The target was a PPC domain-containing protein from Bacillota.

Target sequence: MKYQKGNIGRVFAVKMEHGDDLLEELKKLAVRENIESAGMYMIGALKSAALVTGPRALTVPPEVEWVSFADGREIVGLGTIFHDGNEPVVHLHSVFGKGESALAGCVRKDTEVYLVVEIIIMEFTGINAMRGIDPALGMKVMMLG

Starting binder: GKMTPEQRKLYKKMNRLVRQLRKAMAEGDKPATARLEAAVTKAVLELEAAGVDVYYGNYYYDYDDDN

In silico complex, binder last:
């Protein structure tokens, strides 16, 4: 296990509007405000999303299962934003509820907001974290400096 | 998205190197670990340059196409 200690800096209350692309608007905000590291949570609804819903097998790196929907669902999401040296990278995991069904996973694209999504972003200070290659995993992940 | 045949070749190469790296780490072979870390890093960068999304393991292809 590795960790760093820091504090909460700026806090953003964000309203995503009907028809917004959730991930694209989050990326635009992070660039506009120069958010280099943050945690976030959100509630609301999406019309659509495409997500990774877990590994196909317990390999390292994993190959992944993909699912998409376009039929409207509730979202409960948790995420991080860390910079990769060029741009902020949004990493969002969510649960999408409809009826008795719940889809859970890493939200990757095609994220159309239905009605509204309410988001709190808490920017960190004193944390030296970036997205970088972890060779032992064969992928880019959060790396603590 | 799904990797192309060219991207899958790069992925298989990178995956073999990760397996070798993890074995070297488990055996405590520090020189091999350092060499393989560099080789995996290069292989991941090659995948990214070939258009594969390498953030948080976005590796996806159809095994039936691997004949």
């Amino acid at each position: 296990m590795k960790y760093q200690k820091g504090n909460i800096g700026r806090v953003f209350a964000v309203k995503m509007e009907h028809g917004d692309d959730l991930l694209e608007e989050l990326k635009k905000l992070a660039v506009r405000e120069n958010i280099e590291s943050a945690g976030m949570y959100m509630i609301g609804a999406l019309k659509s999303a495409a997500l990774v819903t877990g590994p196909r097998a317990l390999t390292v790196p994993p190959e992944v299962e993909w699912v998409s929907f376009a039929d409207g669902r509730e979202i409960v999401g948790l995420g991080t934003i860390f910079h990769d040296g060029n741009e902020p990278v949004v990493h969002l995991h969510s649960v999408f509820g409809k009826g008795e069904s719940a889809l859970a996973g890493c939200v990757r694209k095609d994220t159309e907001v239905y009605l509204v999504v309410e988001i709190i972003i808490m920017e960190f200070t004193g944390i030296n974290a970036m997205r970088g290659i972890d060779p032992a995993l064969g992928m880019k992940v959060m790396m603590l400096g | 998205g799904k990797m192309t045949p060219e991207q899958r070749k790069l992925y298989k190469k990178m995956n073999r190197l990760v397996r070798q790296l993890r074995k070297a780490m488990a055996e405590g072979d520090k020189p091999a670990t350092a060499r393989l870390e560099a080789a995996v890093t290069k292989a991941v960068l090659e995948l990214e340059a070939a258009g594969v999304d390498v953030y948080y393991g976005n590796y996806y292809y159809d095994y039936d196409d691997d004949n």

All structures and effects on binding here came from computation, so they are plausible guesses rather than measurements.

## Mutant 1: G57D and Y60W

G57D and Y60W modified the binder's C-terminal loop, and its predicted affinity fell. Gly57 had only grazed the target, whereas Asp57 lay against target Val52 and Cys106 and made a backbone hydrogen bond to Arg108. Trp60 met target Trp66, as the tyrosine had. Binder Tyr56, however, lost hold of target Arg131. Placing a charge against nonpolar strand residues may have been costly, but neither mutation was tested alone.

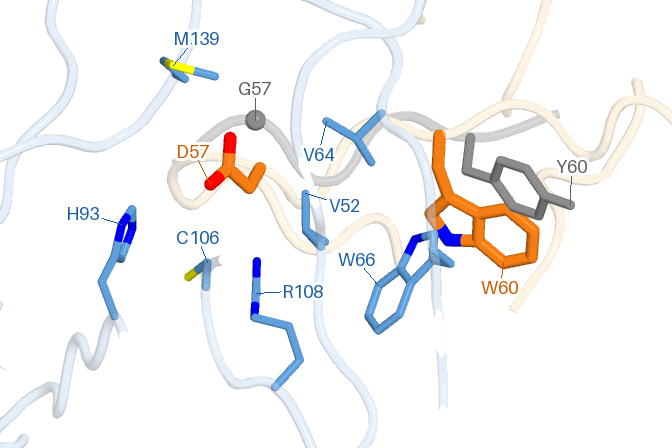
G57D and Y60W near target Val52, Trp66, Cys106 and Arg108, with old side chains gray, new ones orange and target residues blue. These views use one predicted model apiece and draw its polar contacts as dashes; the text counts only contacts that most of the models share.

## Mutant 2: Y55D

Versus the starting design, the Y55D mutant was predicted to be the stronger binder. In the binder's loop, Tyr55 had hydrogen-bonded to target Asp84 and rested against Val89, Arg131 and Lys140. Asp55 gave up Asp84 and Val89, stayed beside Lys140 and formed a salt bridge with Arg131. A carboxylate probably suited this basic patch better than a ring. This mutant became the current lead.

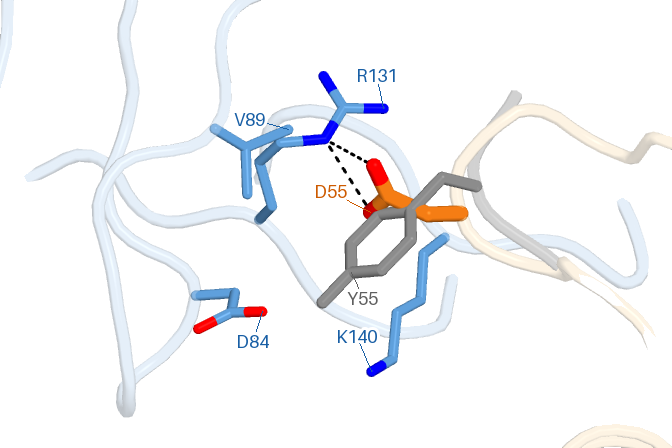
Y55D with target Asp84, Val89, Arg131 and Lys140.

## Mutant 3: N15I and E37N

After N15I and E37N, the modelled binder held the target far more loosely than the current lead did. Previously, Asn15 in helix 1 had skimmed target Val60 and Pro61, and Glu37 in helix 2 had leaned on target Pro135. The mutant could not be placed reliably, leaving no new contacts to interpret. Both isoleucine and asparagine favor helices less than glutamate or alanine, but the cause remained uncertain.

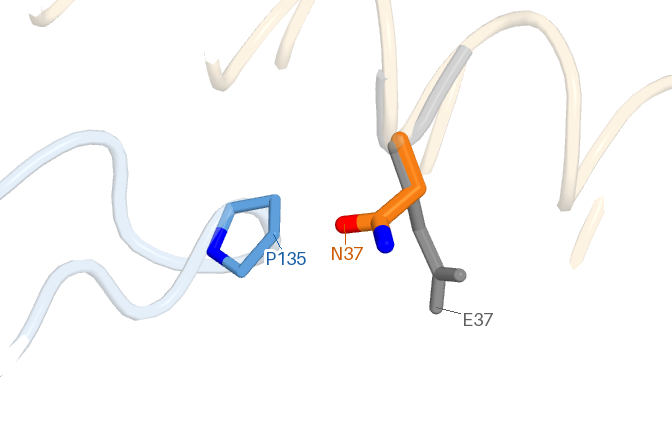
E37N beside target Pro135, with the mutant overlaid on the earlier pose.

## Mutant 4: E37F and Y61Q

The computed effect of E37F and Y61Q on affinity was strongly detrimental. Binder Glu37 had touched target Pro135, while Tyr61 in the binder's loop had contacted target Glu63 and made a backbone hydrogen bond to Arg56. Again no trustworthy pose emerged, so adding a ring at one site could not be separated from removing one at the other.

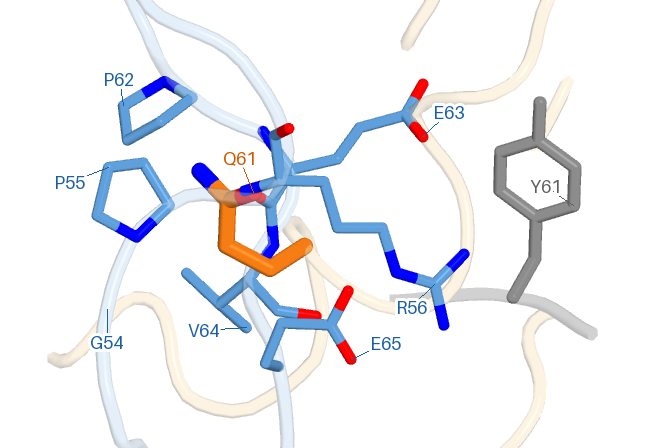
Y61Q near target Arg56, Pro62 and Glu63, with the mutant overlaid on the earlier pose.

## Mutant 5: E37A and V44A

Modelled next were E37A and V44A, which appeared to impair binding severely. Both shortened helix 2 side chains: Glu37 had met target Pro135, and Val44 had nestled against target Ile133 and Gly138. The mutant's placement was too uncertain to read, although lost nonpolar contact along this helix was a plausible cause.

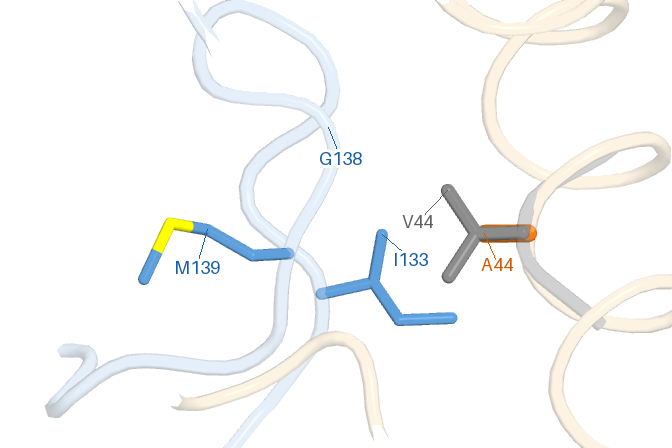
V44A near target Ile133, Gly138 and Met139, with the mutant overlaid on the earlier pose.

## Mutant 6: L45P and Y61L

With L45P and Y61L, predicted affinity dropped sharply. Binder Leu45 had covered target Ile133, and binder Tyr61 had engaged target Arg56 and Glu63. Neither replacement kept a stable contact. The binder shifted, with its Val54 leaving target Lys140 and its Arg22 leaving target Val60. Proline lacks the amide hydrogen a helix needs, so distortion of helix 2 was a likely contributor.

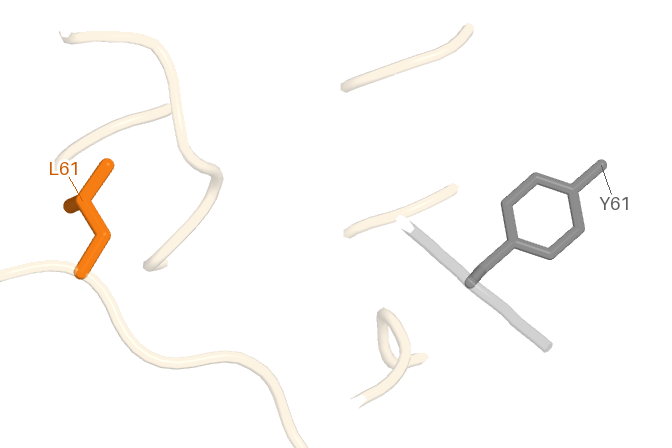
Y61L, with the old binder overlaid on the new pose and no target residue close enough to show.

## Mutant 7: R22M and Y60F

Against the current lead, the R22M and Y60F mutant was predicted to be much the weaker binder. Arg22 in helix 1 had lain along target Val60 and hydrogen-bonded to the Ala136 backbone, whereas methionine only brushed Ala136. Binder residue 60, now without its hydroxyl, moved from target Trp66 to Arg56. Methionine cannot donate a side-chain hydrogen bond, which may explain part of the loss.

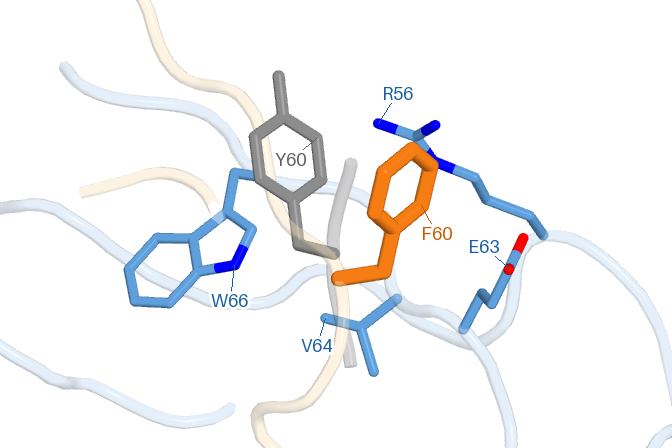
Y60F with target Arg56, Glu63, Val64 and Trp66.

## Mutant 8: N58F

After N58F, the binder was expected to grip more loosely than the current lead. Asn58 in the binder's loop had sat against target Trp66 and hydrogen-bonded to it. Phe58 instead met target Pro61, and its backbone paired with Pro62 and Val64. Since these new bonds did not compensate, the small amide beside Trp66 seemed worth keeping.

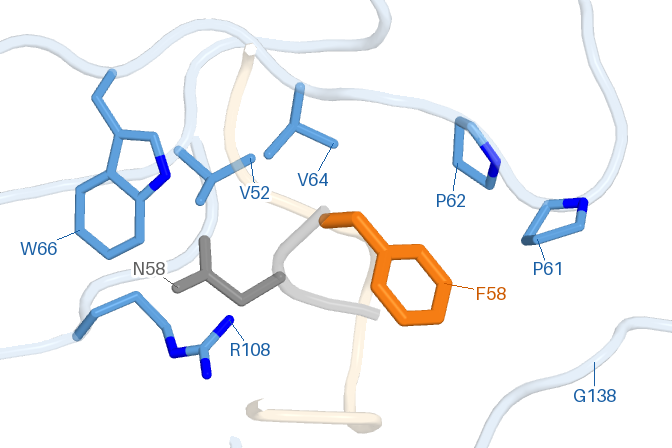
N58F with target Pro61, Pro62, Val64 and Trp66.

## Mutant 9: M14I and D55Y

For M14I with D55Y, the predicted effect on affinity was unfavorable. Met14 in helix 1 had spanned target Pro61 and Gly138, but the shorter, branched isoleucine reached only Pro61. Binder Tyr55 recovered its original contacts at the expense of the salt bridge to target Arg131, and binder Asn58 lost its hydrogen bond to target Trp66. Given mutant 2, the reversion probably accounted for some of the decline.

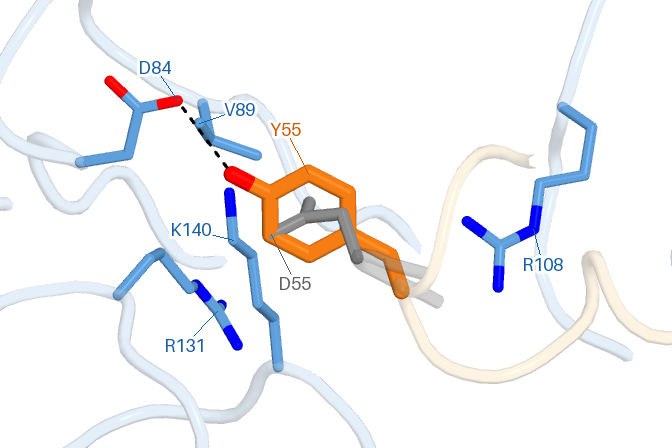
D55Y with target Asp84, Val89, Arg131 and Lys140.

## Mutant 10: M25I

This model carried M25I, which appeared to leave binding about unchanged. Met25 in helix 1 had rested on target Ala136, and isoleucine made only glancing contact. That close fit apparently mattered little when the replacement was also nonpolar. The current lead kept its methionine.

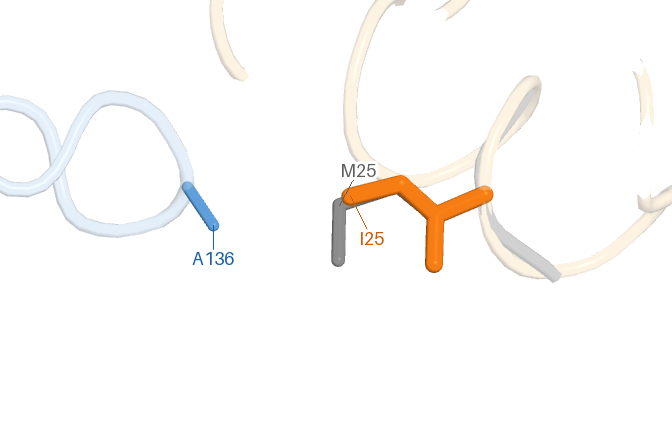
M25I beside target Ala136.

## Mutant 11: E37V and D55F

When E37V and D55F were introduced, computed affinity fell steeply. Binder Val37 still touched target Pro135. Binder Phe55 spread across target Val89, His91, Arg108 and Arg131 but could form no salt bridge. Further along the binder's loop, Asn58 came off target Trp66 and Tyr59 lost its backbone pairing with target Val64. This fitted a preference for aspartate at 55, although the valine could also have hurt.

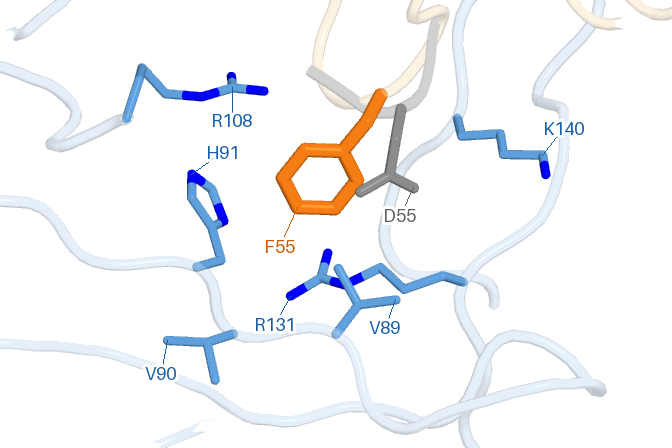
D55F with target Val89, His91, Arg108 and Arg131.

## Mutant 12: V18A and E48D

Compared with the current lead, the V18A and E48D mutant was probably a far weaker binder, by the prediction. Val18 in helix 1 had pressed against target Pro61, while alanine merely skirted Pro135. Glu48 in helix 2 had formed a salt bridge with target Lys140, but aspartate, one methylene shorter, found no lasting partner. Both side chains seemed to fall short, and their shares of the loss were unknown.

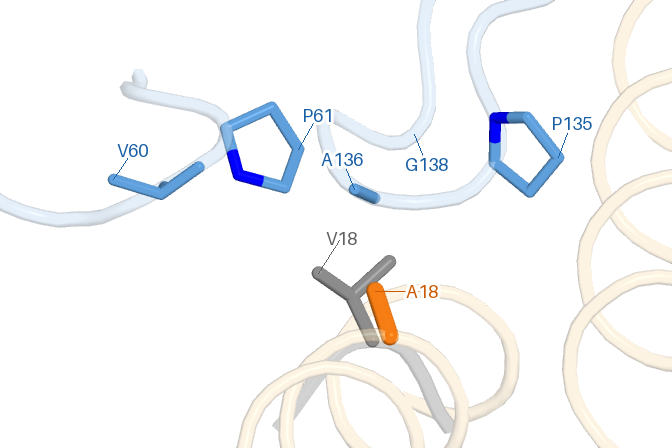
V18A with target Val60, Pro61, Pro135 and Ala136.

## Mutant 13: M25E

After M25E, the modelled binder held on less tightly than the current lead. Like isoleucine, glutamate scarcely reached target Ala136, but this time binder Arg22 also lost its hydrogen bond to that residue's backbone. As isoleucine had been tolerated, the charge was the likelier problem, perhaps because it drew Arg22 away.

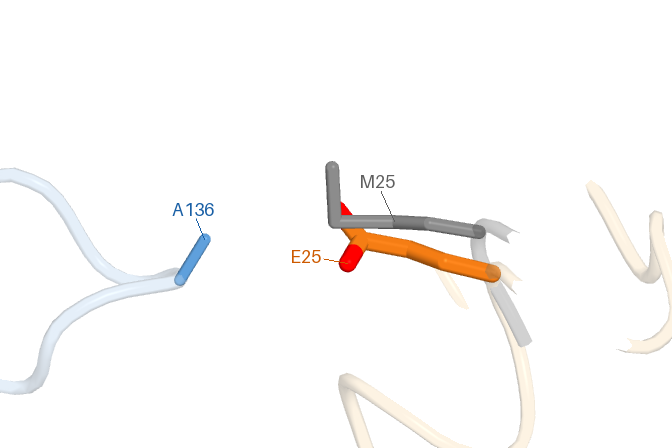
M25E beside target Ala136.

## Mutant 14: N15A and Y56N

The expected effect of N15A and Y56N on affinity was beneficial. Ala15 in helix 1 settled against target Pro61, which asparagine had only skimmed. In the binder's loop, Tyr56 had lain against target His91, Cys106 and Arg108 and hydrogen-bonded to the Val90 backbone. Asn56 instead hydrogen-bonded to target His91 and Arg131, paired backbones with Lys140 and kept a backbone bond to Arg108.

Binder Arg8 also gained a salt bridge with target Glu63. Smaller side chains may have let both helix and loop seat better, though neither mutation could be credited alone. Both were carried forward in the current lead.

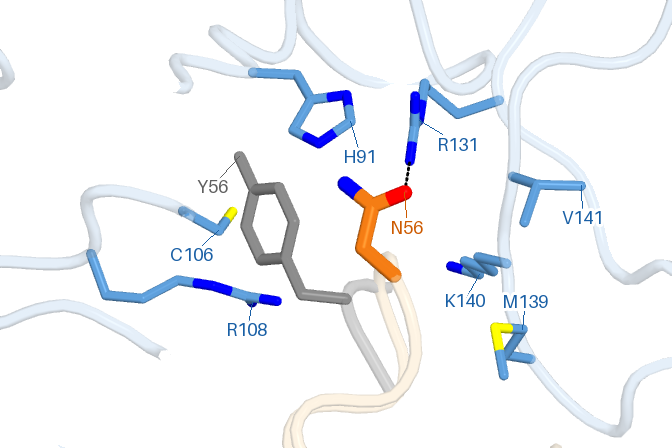
Y56N with target His91, Arg108, Arg131 and Lys140.

## Mutant 15: Y11F and Y61F

Modelled here were Y11F and Y61F, and together they appeared to enhance binding. Phe11 in helix 1 stayed against target Pro61 and Glu63, without the tyrosine's hydrogen bond to the Pro61 backbone. Binder Phe61 kept its backbone bond to target Arg56, while binder Asn56 lost its bond to target Arg131. The contacts did not explain the gain, but the hydroxyls seemed dispensable. Both mutations joined the current lead.

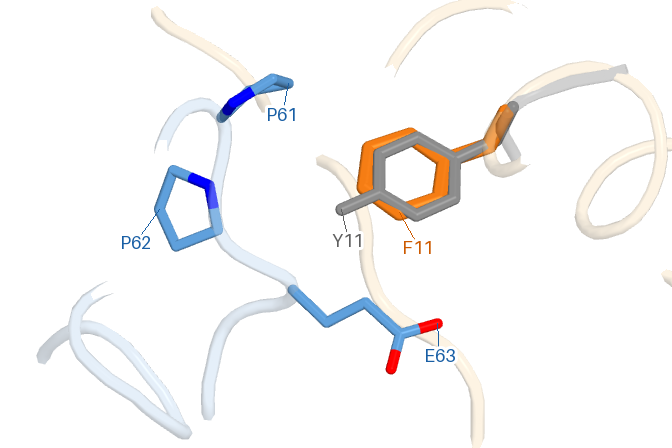
Y11F with target Pro61, Pro62 and Glu63.

## Mutant 16: M14P

M14P put a proline into helix 1, and predicted affinity plunged. Methionine had bridged target Pro61 and Gly138, whereas proline held no consistent contact. The effects reached the binder's loop, where Asp53 lost a salt bridge to target Arg108 and Asn58 left target Trp66. The mutation probably both emptied a nonpolar site and disturbed the helix.

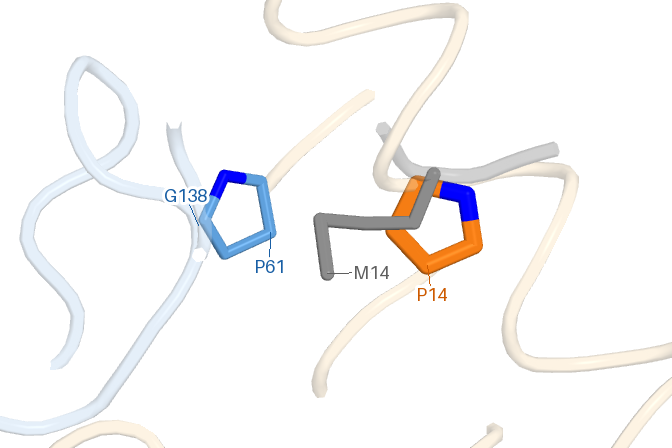
M14P with target Pro61 and Gly138.

## Mutant 17: V18I and Y63F

Versus the current lead, the V18I and Y63F mutant was computed to be a much weaker binder. Binder Val18 had fitted among target Val60, Pro61 and Leu137, which isoleucine touched only lightly. Binder Tyr63 had lain against target Arg56 and hydrogen-bonded to Glu63, and phenylalanine kept neither interaction. Binder Arg8 and Phe11 also left target Glu63, and Ala15 left target Pro61. Extra bulk may have lifted helix 1, the missing hydroxyl may have loosened the loop, or both.

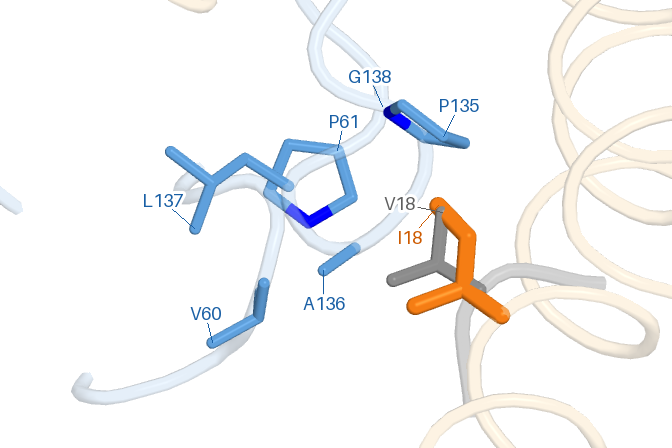
V18I with target Val60, Pro61, Ala136 and Leu137.

## Mutant 18: V44I and N56Y

After V44I and N56Y, the binder was predicted to hold on far more loosely than the current lead. Binder Ile44 kept valine's contacts with target Ile133 and Gly138, but neighboring Leu45 lost Ile133. Binder Tyr56 lay against target His91 and Met139 without asparagine's hydrogen bond to His91, and binder Asp53 and Asp55 lost their bonds to target Arg108. Crowding at either site was plausible, and the result agreed with mutant 14 in favoring asparagine at 56.

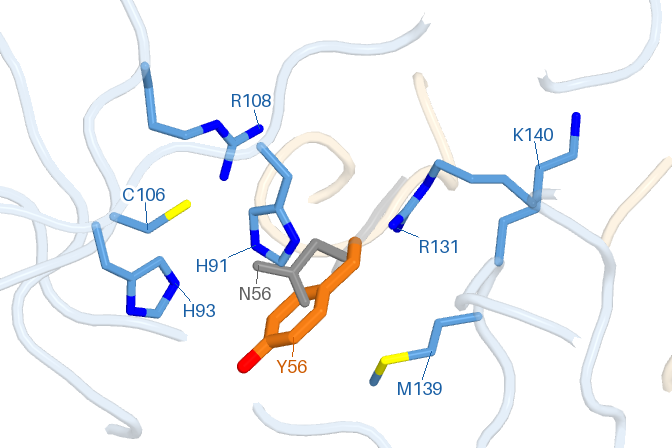
N56Y with target His91, Arg108, Met139 and Lys140.

## The best design and what the predictions favored

Mutant 15 was the best overall, carrying Y11F, N15A, Y55D, Y56N and Y61F. Its interface was confidently modelled, and it was predicted to bind far better than the starting design.

Final binder: GKMTPEQRKLFKKMARLVRQLRKAMAEGDKPATARLEAAVTKAVLELEAAGVDVDNGNYYFDYDDDN

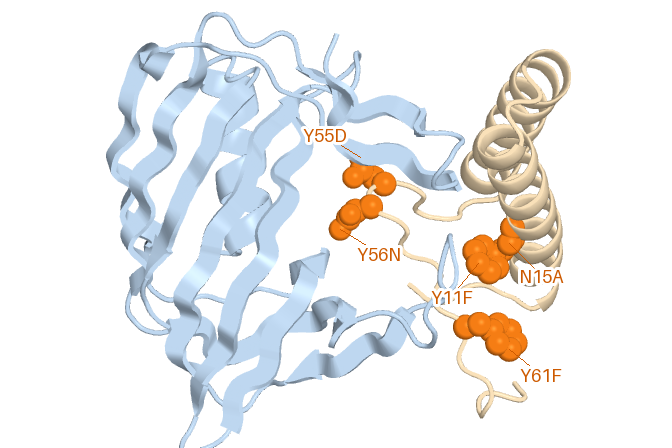
The final complex, with the target pale blue, the binder pale orange and the side chains that differ from the start as orange spheres.

The predictions favored closely fitting nonpolar side chains against the target's loops. Binder Phe11, Met14, Ala15 and Val18 surrounded target Pro61, while binder Val44 and Leu45 covered target Ile133. Binder Arg22 supplied a hydrogen bond to the target's Ala136 backbone, and position 25 accepted methionine or isoleucine.

Against the target's strands, they favored acids and small amides: binder Glu48 for target Lys140, Asp53 for Arg108, Asp55 for Arg131, Asn56 for His91 and Asn58 for Trp66. Binder Val54, Asn56 and Tyr59 added backbone pairing, and binder Arg8 and Tyr63 held target Glu63.

They argued against proline in the helices, rings at binder positions 55, 56 and 58, and glutamate at 25. Resizing Val18 or Val44, replacing Glu37 or Tyr60, or losing the ring at 61 also went with weaker predicted binding, but always alongside a second mutation, so those warnings were less certain.